The target is a nucleotidyltransferase from Alphaproteobacteria, possibly a single domain of it: MMHPFYDNKINLEGIKYLFELLSAYQMGTVSLPVLADKLDTARSGLIFPEKEWLDTYCKFWGAIEECNALALDAGQTSVLPEHQQFLDDTVIKLQRFFSNTFPVQNQSKV

The starting binder is a 124-residue nanobody: QVQLVESGGGLVQAGDSLRLACAASGITSSLFGMGWFRQAPGKEREYIARISLYLGTAYYADSVKGRYTISRDNAKNTAYLQMNSLKPEDTANYYCAASLRRGRDSSESAYDYWGQGTQVTVSS

Predicted starting complex, target first:
């Protein structure tokens, strides 16, 4: 029923940090390149993530990193205007994904 | 593993249109882009176009801008190349390629998977 990944305090704290990182991006205190970098590097700190959870996380990271890479290719660190709505939606969906990661008995701590 | 299968090549006359398709099969979800290259006899392989699989944004080499359109089917990891106003100098073997690298890099080394090619011949 519950995979050990979901009952590991290191993973819970890591996901909480990532949720707050997304919030900081939305408030403008974290730039897009920093967000993309920290999402990539924080992944390696998760303890044996469940395969399907990791696959979903990587799709969200991939979408954010593509926005970052295309902005950098255009010589800027802010998202390209034509990608703004997609990026905003992706960030919101990733926050929801993190909030839903914990079983019902643990949701009050997110 | 990722396999790329091109279709739609053939013999056409100058001024005609042709649509190529490239389907990626396999179990990878980490592809960032698909693109097209071409190689005319005795020439080096030339970048044509790339589409972002996440964003749908298309990029083109200057040599084909305005005549070719790259598009994708989000559900199938399939890219299409619509070629209009074809000229004899468009005669080439057209290769589909797929990339694990984000962004719009147009170099051959940025592409990790390649199809076997489909011949397009444009007669005058």
């Amino acid at each position: 029923m519950m995979h050990p990944f979901y009952d590991n305090k290191i993973n819970l704290e890591g996901i909480k940090y990532l949720f707050e990182l997304l919030s900081a991006y939305q408030m403008g205190t974290v730039s897009l390149p920093v967000l993309a970098d920290k999402l990539d590097t924080a992944r390696s700190g998760l303890i044996f993530p469940e395969k399907e959870w990791l696959d979903t996380y990587c799709k969200f990271w991939g979408a954010i990193e593509e926005c970052n890479a295309l902005a950098l290719d255009a010589g800027q660190t802010s998202v390209l205007p034509e990608h703004q709505q997609f990026l905003d939606d992706t960030v919101i969906k990733l926050q929801r994904f993190f909030s839903n990661t914990f079983p019902v008995q643990n949701q009050s701590k997110v | 593993q990722v396999q790329l299968v091109e279709s739609g090549g053939g013999l056409v006359q100058a001024g005609d249109s042709l649509r190529l398709a490239c389907a990626a099969s396999g179990i990878t979800s980490s592809l960032f882009g698909m693109g097209w290259f071409r190689q005319a006899p005795g020439k080096e392989r030339e970048y044509i176009a790339r589409i972002s699989l996440y964003l749908g944004t298309a990029y083109y080499a200057d040599s084909v801008k305005g005549r070719y359109t790259i598009s994708r089917d989000n559900a199938k990891n399939t890219a299409y190349l619509q070629m209009n106003s074809l000229k004899p100098e468009d005669t080439a073997n057209y290769y589909c390629a797929a990339s694990l690298r984000r962004g719009r890099d147009s170099s051959e080394s940025a592409y990790d998977y390649w199809g076997q090619g489909t011949q397009v011949t444009v007669s005058s």

The site is a helical surface running from target C58 to D73, with H83 and F86 alongside. Binder CDR2 surrounds target E66, F32 of CDR1 rests on target W61, G62 and E66, and CDR3 reaches from target E65 to D73. Numbering is sequential along each chain, not by an antibody scheme. The structures and binding effects are a prediction model's presumably reasonable guesses, and none has been measured.

The first variant combines L55M, R102Q and R104K, and predicted binding is much weaker. In the starting design, L55 packs against target E66, C67, H83 and F86, R102 forms a salt bridge with target E65, and R104 lies on target L70. Glutamine cannot supply that charge pair, but with no reliable pose, the blame cannot be apportioned.

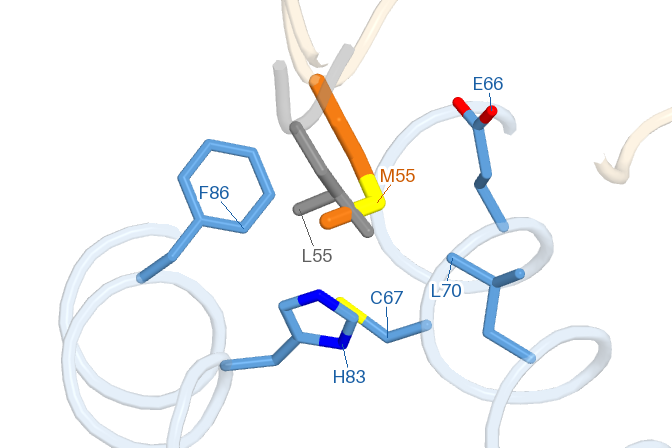
L55M near target E66, C67, L70, H83 and F86, with the old side chain gray, the new one orange and target residues blue. Only one of the repeated predictions is pictured each time, with dashes for its possible hydrogen bonds; only those that persist from model to model count as bonds in the text.

Together, Y54H, T57D and G103Y are predicted to impair binding. Histidine keeps target G62 and A63 and gains K59, but leaves E66. D57 loses threonine's hydrogen bond to target H83, and the backbone bonds from binder 103 and 104 to target E66 and D73 also go.

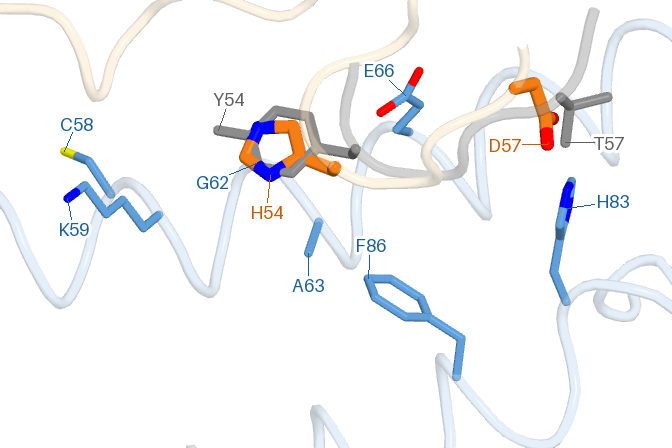
Y54H and T57D with target K59, G62, A63, E66 and H83.

With R104S alone, computed binding falls sharply. Arginine packs on target L70 and bonds through its backbone to D73, whereas the serine variant finds no dependable pose. The starting arrangement may need that long side chain's support.

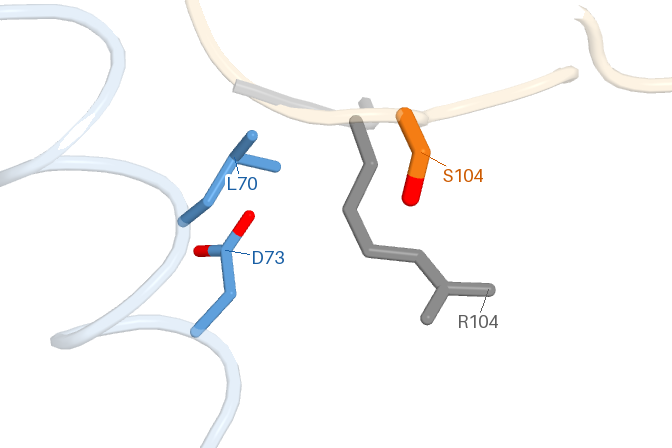
R104S beside target L70 and D73.

Combining S52T, L100R and R104S is predicted to improve binding, and this variant becomes the current lead. T52 keeps serine's hydrogen bond to target E66 and adds packing, while the backbone of binder L53, Y54 and L55 now bonds to E66 too. Backbone NH groups suit a carboxylate, and this cradle may outweigh the lost bonds from binder T57 and G103 and the looser contact of Y59. S104 retains the backbone bond to target D73, and position 100 makes no lasting contact either way. Evidently the effect of R104S depends on its company.

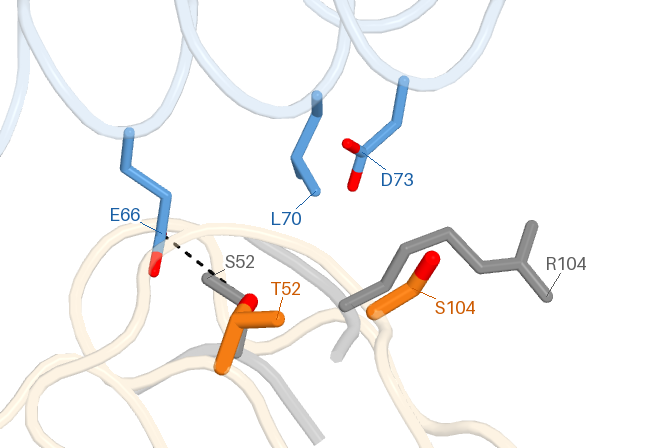
R104S and S52T with target E66, L70 and D73.

Y59D makes predicted binding much weaker. The tyrosine only grazes target L70, the aspartate has no stable contact, and binder F32 slips off target E66. Such small changes hardly explain the drop, though added negative charge may be unwelcome near this acidic helix.

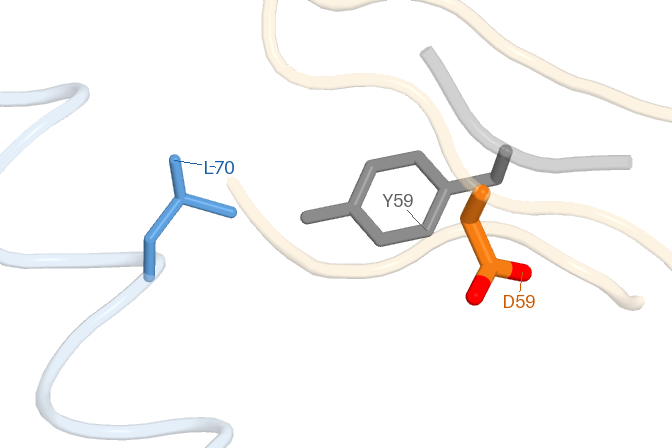
Y59D near target L70.

Computed binding goes down with F32Y, T57A and Y59V. F32 covers target W61, G62, E65 and E66, but tyrosine merely brushes E66, perhaps because its hydroxyl does not fit. A57 stays peripheral, V59 loses touch with target L70, and binder R102 loses its salt bridge. No mutation is isolated here.

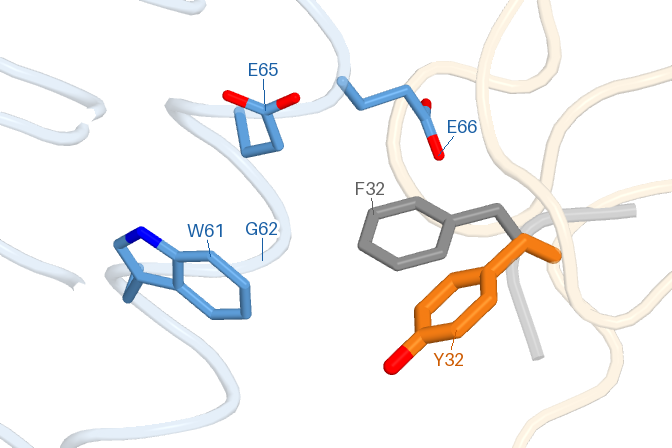
F32Y with target W61, G62, E65 and E66.

Y54V is predicted to impair binding severely. Valine keeps target A63 and E66, backbone bond included, but no longer reaches K59 or G62. Binder F32 also leaves target W61, G62 and E65, and new contacts elsewhere do not compensate. The tyrosine ring probably both covers the helix and helps seat F32.

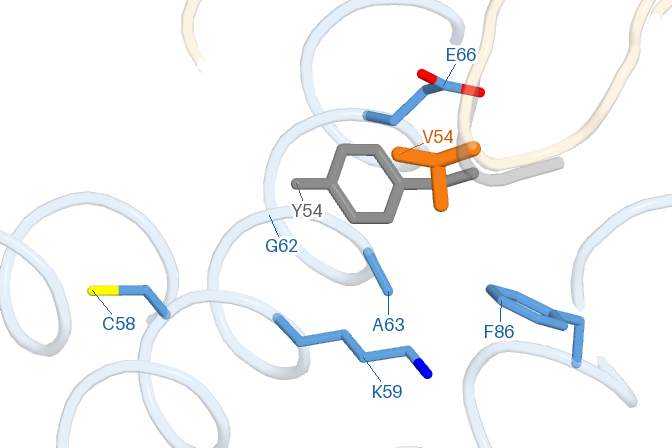
Y54V against target K59, G62, A63 and E66.

Predicted binding is also weaker with Y54N. Asparagine adds a hydrogen bond to target E66 but gives up K59 and G62, while binder F32 and L53 lose their contacts with E66. An extra polar bond seems a poor trade for the ring's surface.

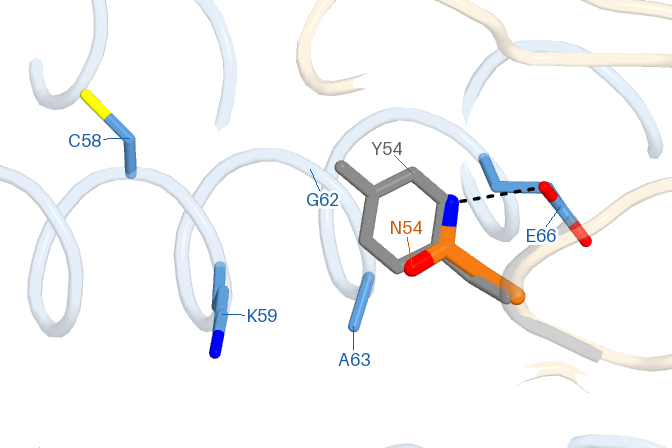
Y54N against target K59, G62, A63 and E66.

For T52S, S104R and D105G together, computed binding drops steeply. S52 still bonds to target E66 but no longer packs on it, and the cradle from binder 53 to 55 disappears, although G103 regains its bond. R104 only skims target L70 and D73, and position 105 stays off the interface. The pattern suggests that bulk at 52 helps shape CDR2 around E66.

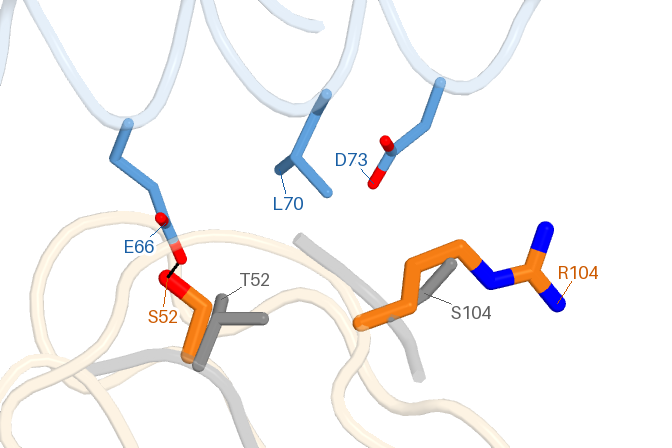
S104R and T52S with target E66, L70 and D73.

The set T52L, G56A and S104N gives stronger predicted binding and becomes the current lead. Leucine packs on target E66 without threonine's hydrogen bond, and binder L53 loses its bond too. Neither A56 nor N104 holds a target contact, so the bond to D73 is gone. The contacts do not explain the gain, though leucine may bury more surface.

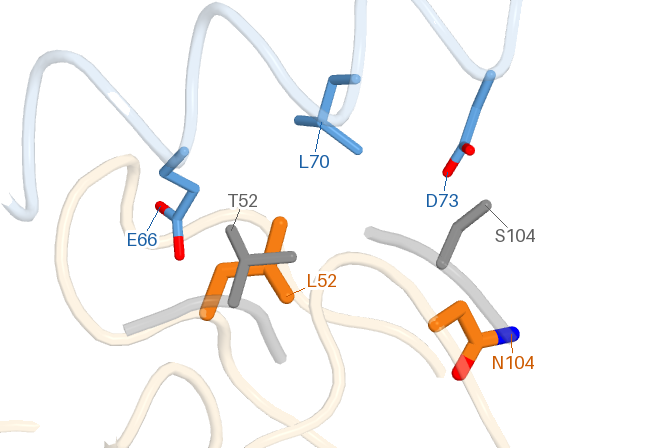
T52L and S104N with target E66, L70 and D73.

S29G, Y54F and L55M together weaken predicted binding greatly. G29 gives up serine's contact with target C58. F54 keeps target K59, G62 and A63 but leaves E66, and M55 adds target L70 to leucine's packing partners. Both lose their backbone bonds to E66, which plausibly matters more than the added packing.

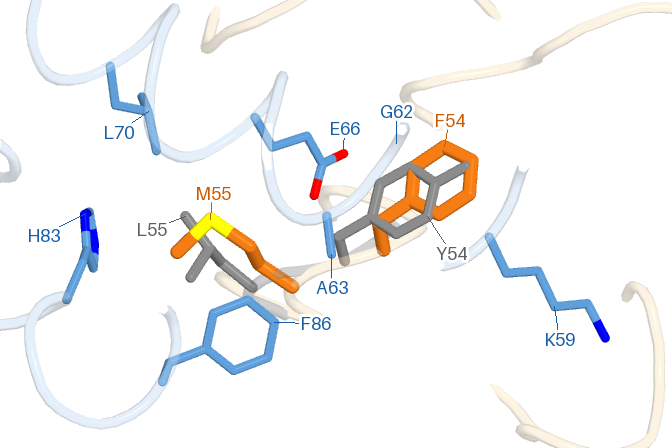
L55M and Y54F with target K59, G62, A63, E66, L70, H83 and F86.

With F32L, Y54R and A56K, computed binding goes far down. Both rings covering the helix around target G62 are removed, and a lysine enters at a position that has no firm contact. No trustworthy pose emerges, so the individual effects are unknown.

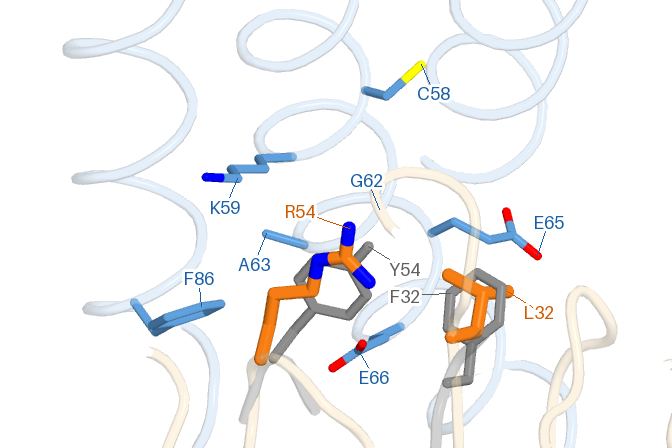
Y54R and F32L near target K59, G62, A63, E65 and E66.

The reversion L52T is predicted to impair binding, even though it restores the hydrogen bonds from binder 52 and L53 to target E66. Both side chains pack on E66, so this single mutation suggests that leucine's larger nonpolar surface is worth more here than those bonds.

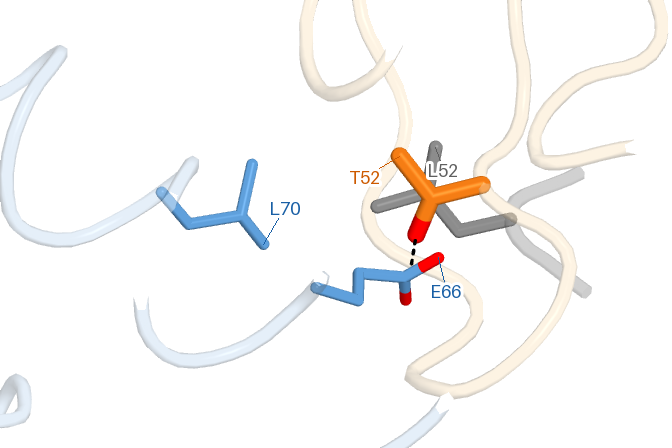
L52T beside target E66 and L70.

Predicted binding is far weaker for S29I, Y54M and G103V. In the current lead, these positions touch target C58, the patch from K59 to E66 and, lightly, L70. The variant has no convincing pose, and losing the ring at 54 is only one possible cause.

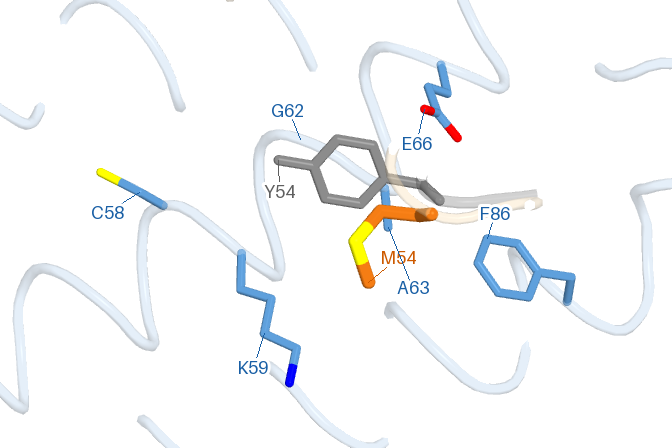
Y54M near target C58, K59, G62, A63 and E66.

Y54D lowers computed binding substantially. In place of the ring and its backbone bond, a carboxylate sits close to target E66, where repulsion is likely. The pose shifts: D54 meets target F86, and binder F32 abandons target W61, G62 and E65 for K59.

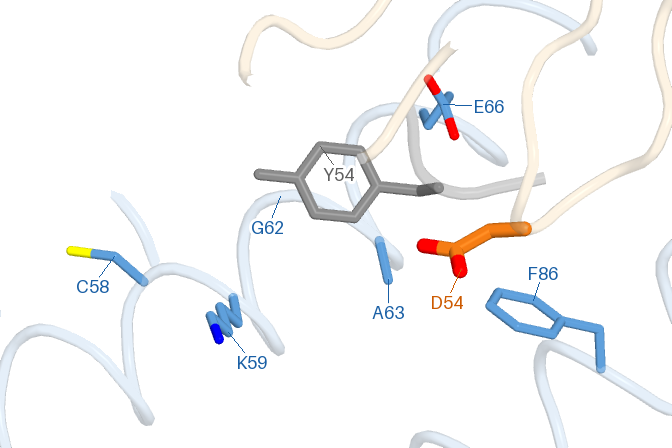
Y54D with target K59, G62, A63, E66 and F86.

A56G is predicted to improve binding and is kept. Neither residue contacts the target consistently, so the interface offers no direct explanation. Glycine may simply let the CDR2 turn adopt its preferred backbone angles.

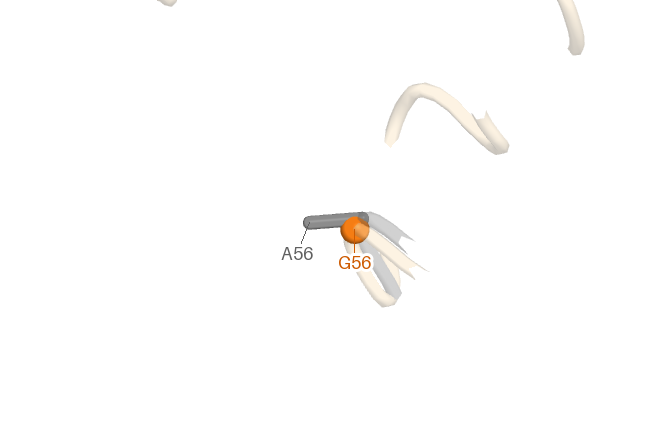
A56G, with no target residue close enough to be drawn.

That variant is the best overall, with much stronger predicted binding than the start and a confidently modelled interface. It carries S52L, L100R and R104N: QVQLVESGGGLVQAGDSLRLACAASGITSSLFGMGWFRQAPGKEREYIARILLYLGTAYYADSVKGRYTISRDNAKNTAYLQMNSLKPEDTANYYCAASRRRGNDSSESAYDYWGQGTQVTVSS

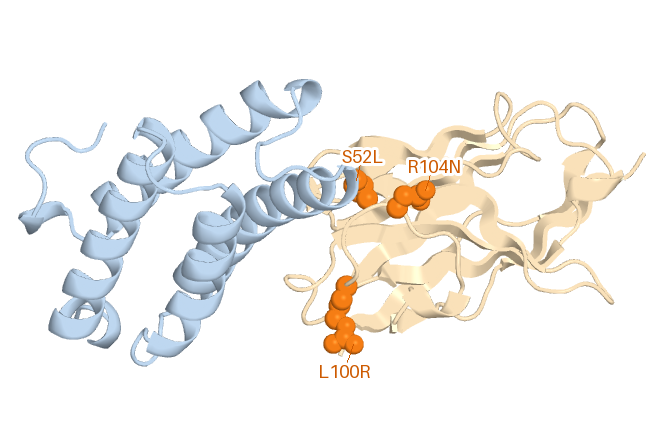
The whole final complex, with the target pale blue, the binder pale orange and side chains that differ from the start as orange spheres.

The predictions favor a binder organized around target E66, with the backbone of binder Y54 and L55 bonding to it and a nonpolar L52 packing on E66 and L70. They favor tyrosine at binder 54 across target K59, G62 and A63, and glycine at 56. The interface also rests on binder F32 over target W61 and G62, L55 against target C67, H83 and F86, and R102 paired with target E65, though these were only mutated in combination. Contact with target D73 appears dispensable, and the separate worth of binder R100 and N104 is unresolved. The things to avoid are small side chains at binder 54, aspartate at 54 or 59, and trading away packing merely to add a hydrogen bond.